Q: The target is the palmitoyl-protein thioesterase ABHD10: MENTLVFIHGLESTSQGTKAQYFKKNFPQMIIEDYTDDFKTRMRKLEGILDGKDHLILVGSSFGGLMAAQFALDHEKRVTKLILIAPALTIEGFESAVKQKLQIPVILYHGMKDDVVDPYAVKKIAEKAFNHLEHHLVDDNHPLNNVFPHLPWSKLLCSE

The starting binder is: MDERIFRDPRVRRLFVEFLRREFAGYPYADLVDRYTDRQLFGAFKFFARQFRRFYLRETGEPLR

A: Every structure and outcome here is a computed view of the interface, not a laboratory measurement.

Q: How would E22Q, F41W and G42A change the predicted interaction?

A: They would strengthen it, making this design the incumbent. Binder Q22, in helix 2, keeps its backbone hydrogen bonding to target F39 and extends it to K40. Shedding a negative charge beside target D38 may help. Binder positions 41 and 42 make no steady target contact before or after, though alanine could stabilize helix 4. No swap can be credited alone.

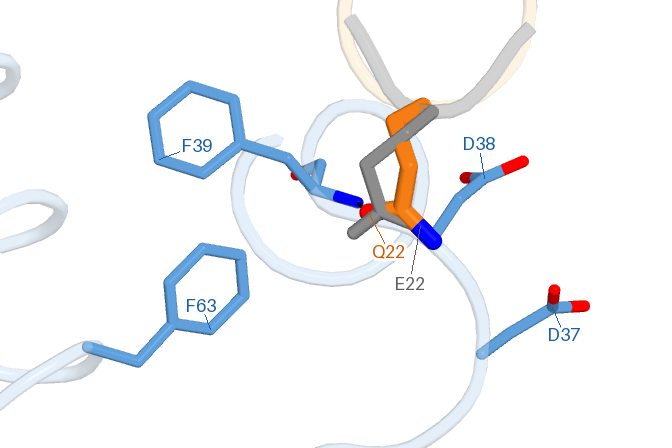
E22Q near target D38 and F39, with the old side chain gray, the new one orange and target residues blue. These views use one predicted model apiece and draw its polar contacts as dashes; the text follows the consensus of the predictions, so the two can differ.

Q: Is the P27E, F46V variant predicted to bind more strongly or more weakly than the incumbent?

A: More strongly, so both swaps carry forward. In helix 3, binder E27 trades proline's contact with target A97 for a salt bridge to K99. In helix 4, the smaller V46 keeps target A88 and I91 but gives up L11, F63 and V116. Binder Y28 now reaches target I91, and binder K45 reaches V116, so trimming the ring may let its neighbors settle closer.

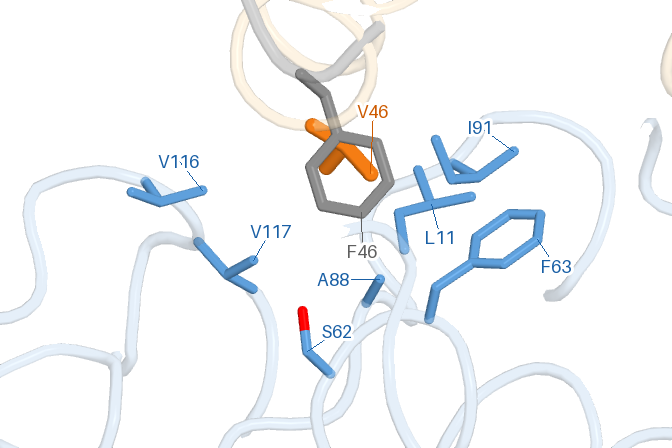
F46V among target L11, F63, A88, I91 and V116.

Q: Should I expect E27T and Q50R to leave binding intact, or change it?

A: Expect it to stay about the same, and the incumbent stands. Binder T27 loses the salt bridge to target K99 and only grazes G93 and A97. In helix 4, binder R50 turns a hydrogen bond with target E12 into a salt bridge, but sits near the like-charged target R42. Gains and losses may cancel.

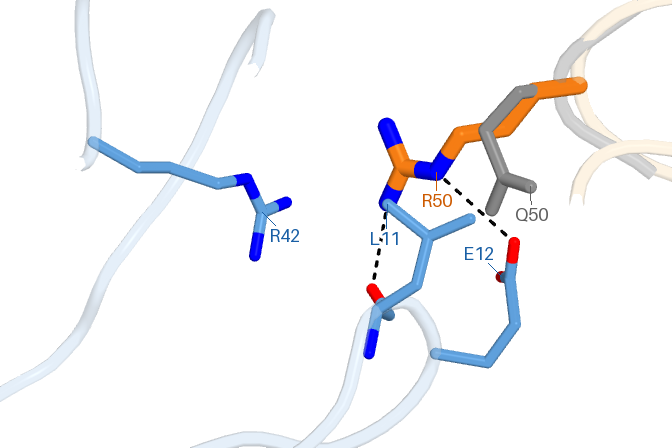
Q50R beside target L11, E12 and R42.

Q: Do E27V and Y35M give better predicted affinity than the incumbent has?

A: Yes, and this becomes the incumbent. Binder V27 gives up the salt bridge to lie against target S96 and A97. In a binder loop, M35 still touches target E92 but loses tyrosine's hydrogen bond to its backbone. Snug packing may be worth more at position 27 than a charge pair, though either swap could be responsible.

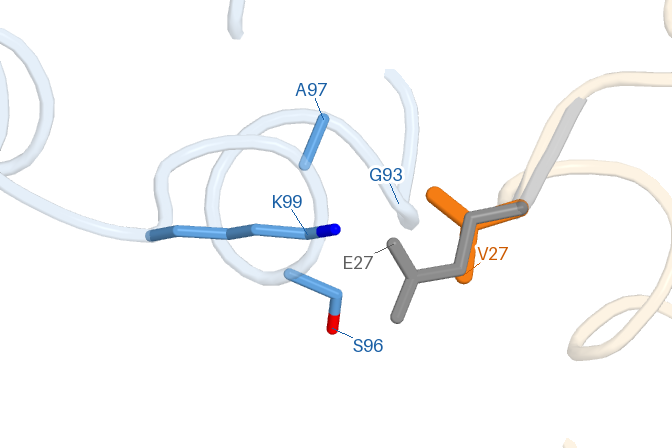
E27V near target S96, A97 and K99.

Q: What would F23W, Y28L and V46I do to the modelled interaction?

A: They would weaken it greatly. Binder W23 meets the same target residues as phenylalanine: F39, L66 and I91. Binder L28, however, loses tyrosine's hydrogen bond to target Q70 and its packing against L66, I91 and F94, while binder I46 exchanges target A88 for V117. Position 28 shows the clearest loss, but the blame may be shared.

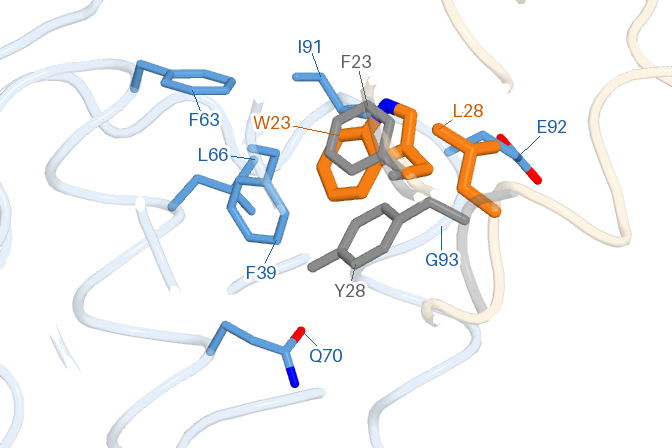
Y28L and F23W around target F39, L66, Q70 and I91.

Q: With Y28H and A43D, is the predicted binding stronger or weaker?

A: Weaker. Binder H28 keeps target G93 and F94, but the shorter side chain reaches neither L66 and I91 nor Q70. In helix 4, binder D43 gains a hydrogen bond to the backbone of target E92 and presses on I91, which alanine only brushed. Putting a charge against that hydrophobic side chain may carry its own cost.

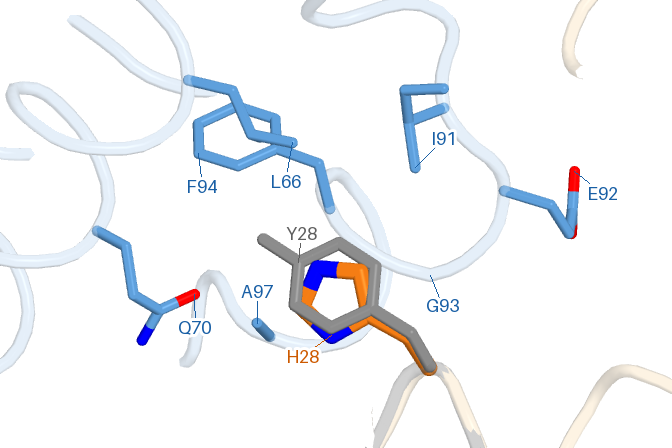
Y28H near target L66, Q70, I91 and F94.

Q: Should I expect V27W and Y28S to preserve binding or alter it?

A: Expect a change for the worse. Binder S28 has no steady hold on the target. Binder W27 leaves target S96 and A97 and takes over tyrosine's place against L66, I91, G93 and F94. The patch is covered again, but the hydrogen bond to target Q70 is gone, suggesting that a ring alone is an incomplete substitute.

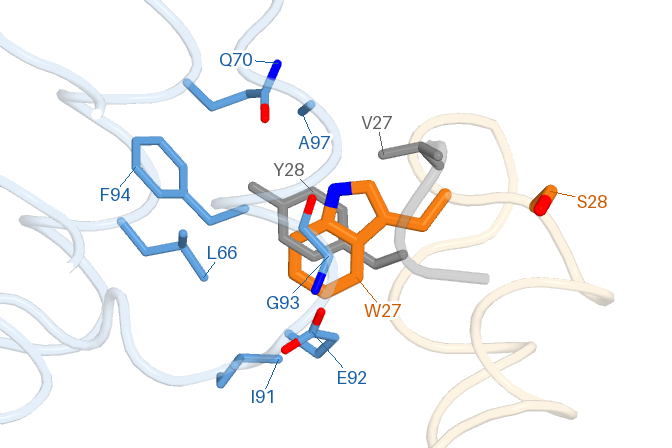
V27W and Y28S beside target L66, Q70, I91 and F94.

Q: Do F23W and K45G improve on the incumbent's predicted affinity?

A: No, it is much poorer. Binder W23 adds target F63 to its contacts, but binder Y28 loses target L66 and binder F47 loses I91, as though the larger ring displaces its neighbors. Binder G45 drops lysine's contact with target V116, and glycine may also loosen helix 4.

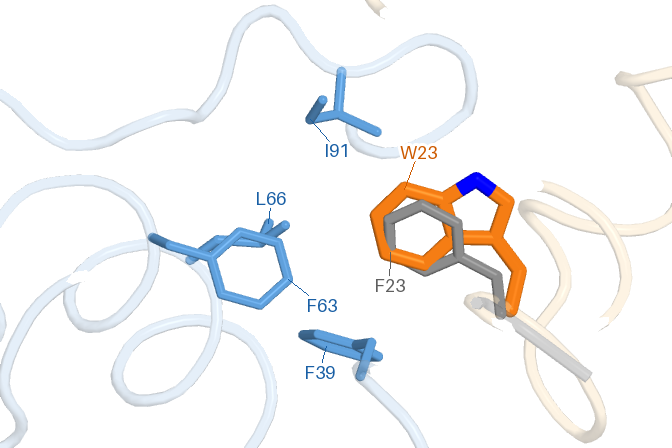
F23W among target F39, F63, L66 and I91.

Q: How would F23M and R49K affect the computed interaction?

A: They would weaken it sharply. Binder K49 keeps arginine's salt bridge with target E12, so that swap looks mild. Binder M23 touches target F39 and F63 but lets go of L66 and I91, and the backbone hydrogen bonds from binder R21 and Q22 to target K40 vanish. A flexible chain may brace the end of helix 2 less well than a flat ring.

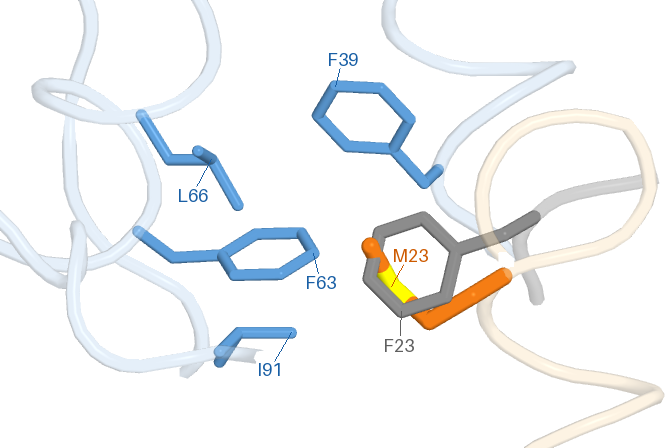
F23M near target F39, F63, L66 and I91.

Q: Is the A24I, Y28F variant modelled as a stronger or weaker binder?

A: Much weaker. Binder F28 keeps tyrosine's packing but has no hydroxyl to bond with target Q70. In the loop after helix 2, binder I24 touches target K40 as alanine did, yet the backbone bonds from binder R21 and Q22 to that lysine disappear. The branched side chain may distort the loop, so the hydroxyl's own worth remains unsettled.

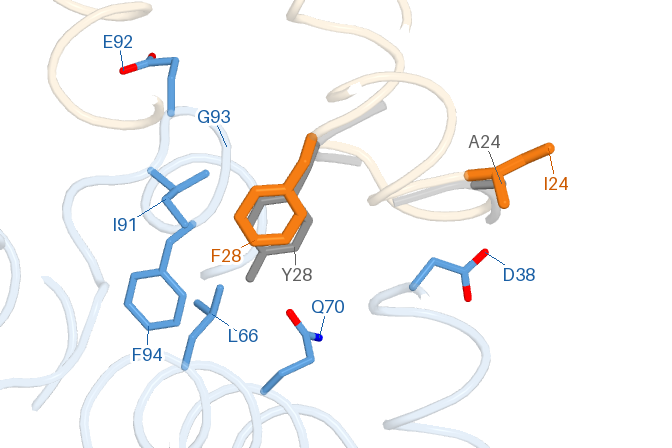
Y28F and A24I with target D38, L66, Q70 and F94.

Q: Should I expect binding to stay the same with Q22T, A24R and Y26M?

A: Expect it to be far worse, with no reliable placement of the binder. In the incumbent, Q22 bonds to the target backbone, A24 rests on target K40, and loop residue Y26 lies across target F39, K40, M43 and Q70. Arginine might repel K40, and methionine lacks tyrosine's broad face, but there are no trustworthy new contacts to confirm either idea.

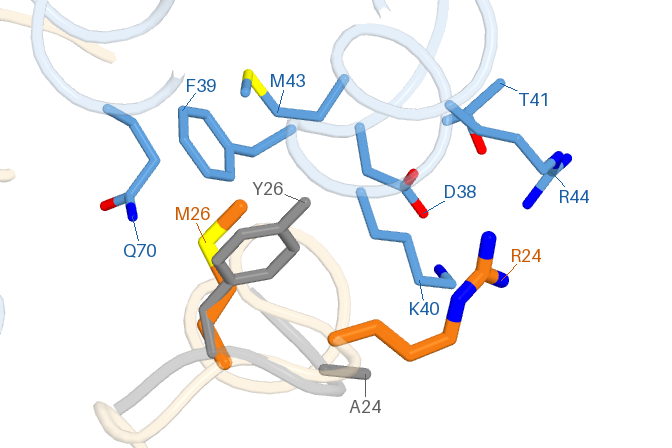
Y26M and A24R, with the variant laid onto the earlier design's pose, near target F39, K40, M43 and Q70.

Q: Do Q22N, F23M and Y26I raise the predicted affinity?

A: No, they lower it greatly. Binder N22 keeps a backbone bond to target F39 but loses the one to K40, and binder M23 again misses target L66. Binder I26 leaves target K40, M43 and Q70 for G93 and F94, while binder V27 comes off S96 and A97. The whole turn between helices 2 and 3 seems to slip.

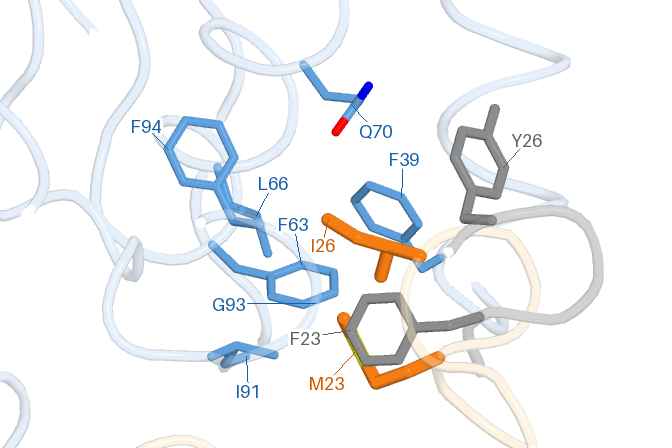
Y26I and F23M around target F39, L66, Q70 and F94.

Q: How would Y26L and V27T change the predicted interaction?

A: They would weaken it. Binder L26 holds target F39 and K40 but falls short of M43 and Q70. Binder T27, although shaped like valine, makes no steady contact. Threonine also sat loosely there in an earlier step, so the spot by target S96 and A97 may prefer a methyl to a hydroxyl.

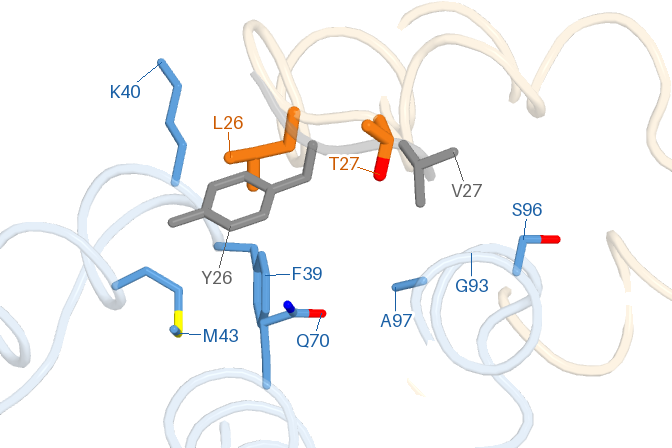
Y26L and V27T near target F39, M43, Q70, S96 and A97.

Q: Is the L31F, Q50Y variant predicted to be stronger or weaker than the incumbent?

A: Neither, it is about on par, and the incumbent stays. In helix 3, binder F31 rests on target E92, G93 and S96, where leucine made only glancing contact. Binder Y50 adds hydrogen bonds to target R42 and the L11 backbone. But binder V46 and F47 both lose target I91, so gains at the rim may be offset in the center.

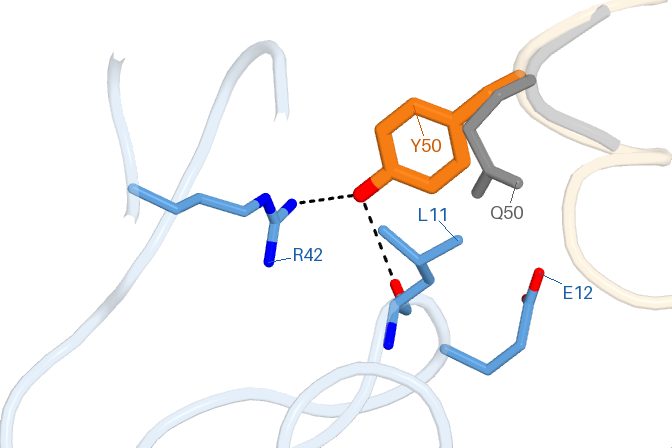
Q50Y beside target L11, E12 and R42.

Q: Should I expect F23K, Y26V and Y28I to leave binding intact?

A: Expect a large change for the worse, with no dependable bound arrangement. These swaps remove the binder's rings from the surface formed by target F39, M43, L66, I91 and F94. Valine and isoleucine probably cover too little and cannot bond to target Q70, while lysine would bring a charge into hydrophobic surroundings.

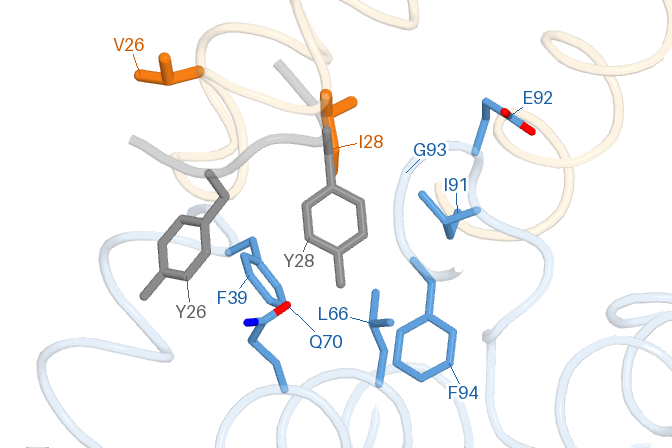
Y28I and Y26V, with the variant laid onto the earlier design's pose, near target F39, L66, Q70 and F94.

Q: Do F23Y and V46I give better computed affinity than the incumbent has?

A: No, far poorer. Binder Y23 keeps phenylalanine's contacts and adds target F63, but its hydroxyl may be unwelcome among nonpolar residues. Binder I46 leaves target A88 and I91 for V117, and binder K45 loses target V116. Both steps with I46 also alter position 23, so isoleucine's own cost is unknown.

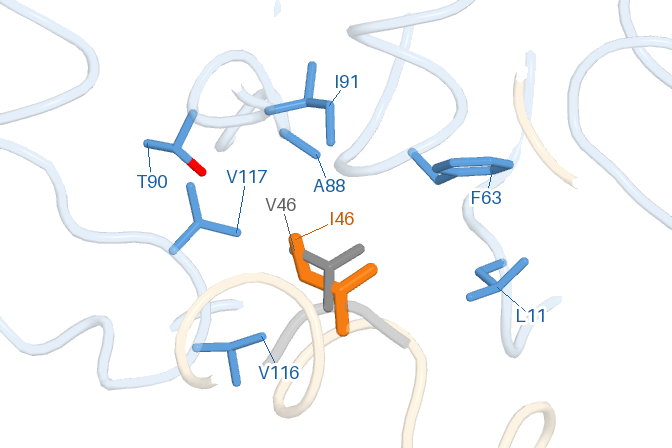
V46I among target A88, I91, V116 and V117.

Q: What would F23K, A24Q and V46L do to the predicted interaction?

A: They would weaken it severely, leaving the binder's position unresolved. Binder F23 normally sits against target F39, L66 and I91, and burying lysine there is a plausible cause. Larger side chains at binder 24, by target K40, and binder 46, by target A88 and I91, could contribute too.

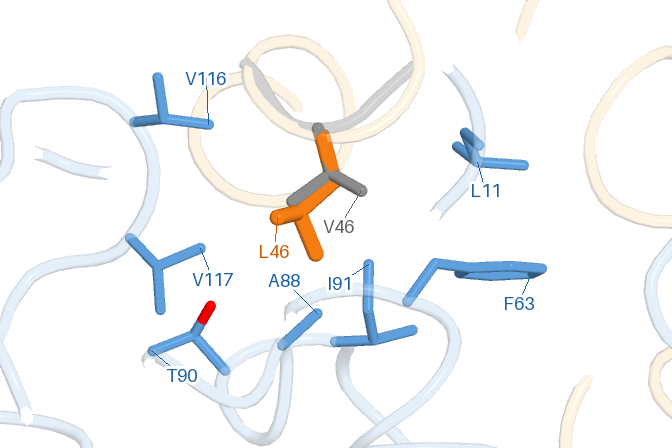
V46L, with the variant laid onto the earlier design's pose, near target A88, I91 and V117.

Q: Which design is best overall?

A: The incumbent from the fourth step, which carries E22Q, P27V, Y35M, F41W, G42A and F46V. It has a confidently modelled interface and is predicted to bind far better than the start: MDERIFRDPRVRRLFVEFLRRQFAGYVYADLVDRMTDRQLWAAFKVFARQFRRFYLRETGEPLR

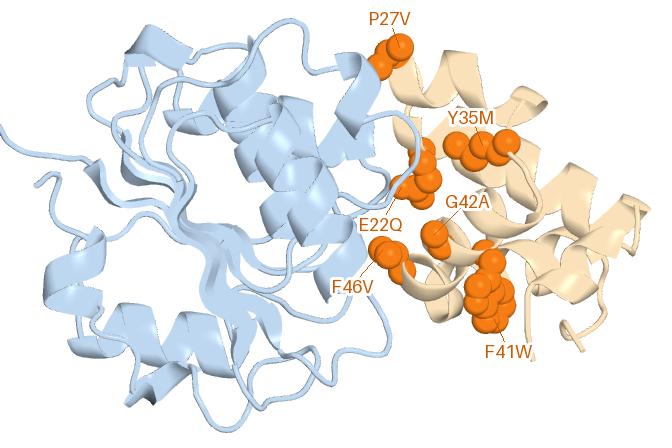
The whole final complex, with the target pale blue, the binder pale orange and side chains that differ from the start as orange spheres.

Q: What does this target want from a binder?

A: The predictions favor an aromatic cluster: binder F23 on target F39, L66 and I91, binder Y26 across target F39, K40, M43 and Q70, and binder Y28 on target L66, I91 and F94 with a hydrogen bond to Q70. Every variant altering these rings fares worse, though always alongside other swaps.

Around them, the favored design has neutral Q22 and small A24, with the binder backbone bonded to target F39 and K40. Compact valines sit at binder 27, against target S96 and A97, and at binder 46, against target A88 and I91. Binder F47 covers target L11, F63 and I91, while binder Q39 bonds to target E92 and binder R49 pairs with target E12.

The predictions argue against enlarging or charging binder position 23, shrinking the tyrosines, or disturbing the backbone bonds to target K40. Extra contacts at binder 31 and 50 bring no net gain in the combinations tried, so the central fit appears to matter more than a wider rim.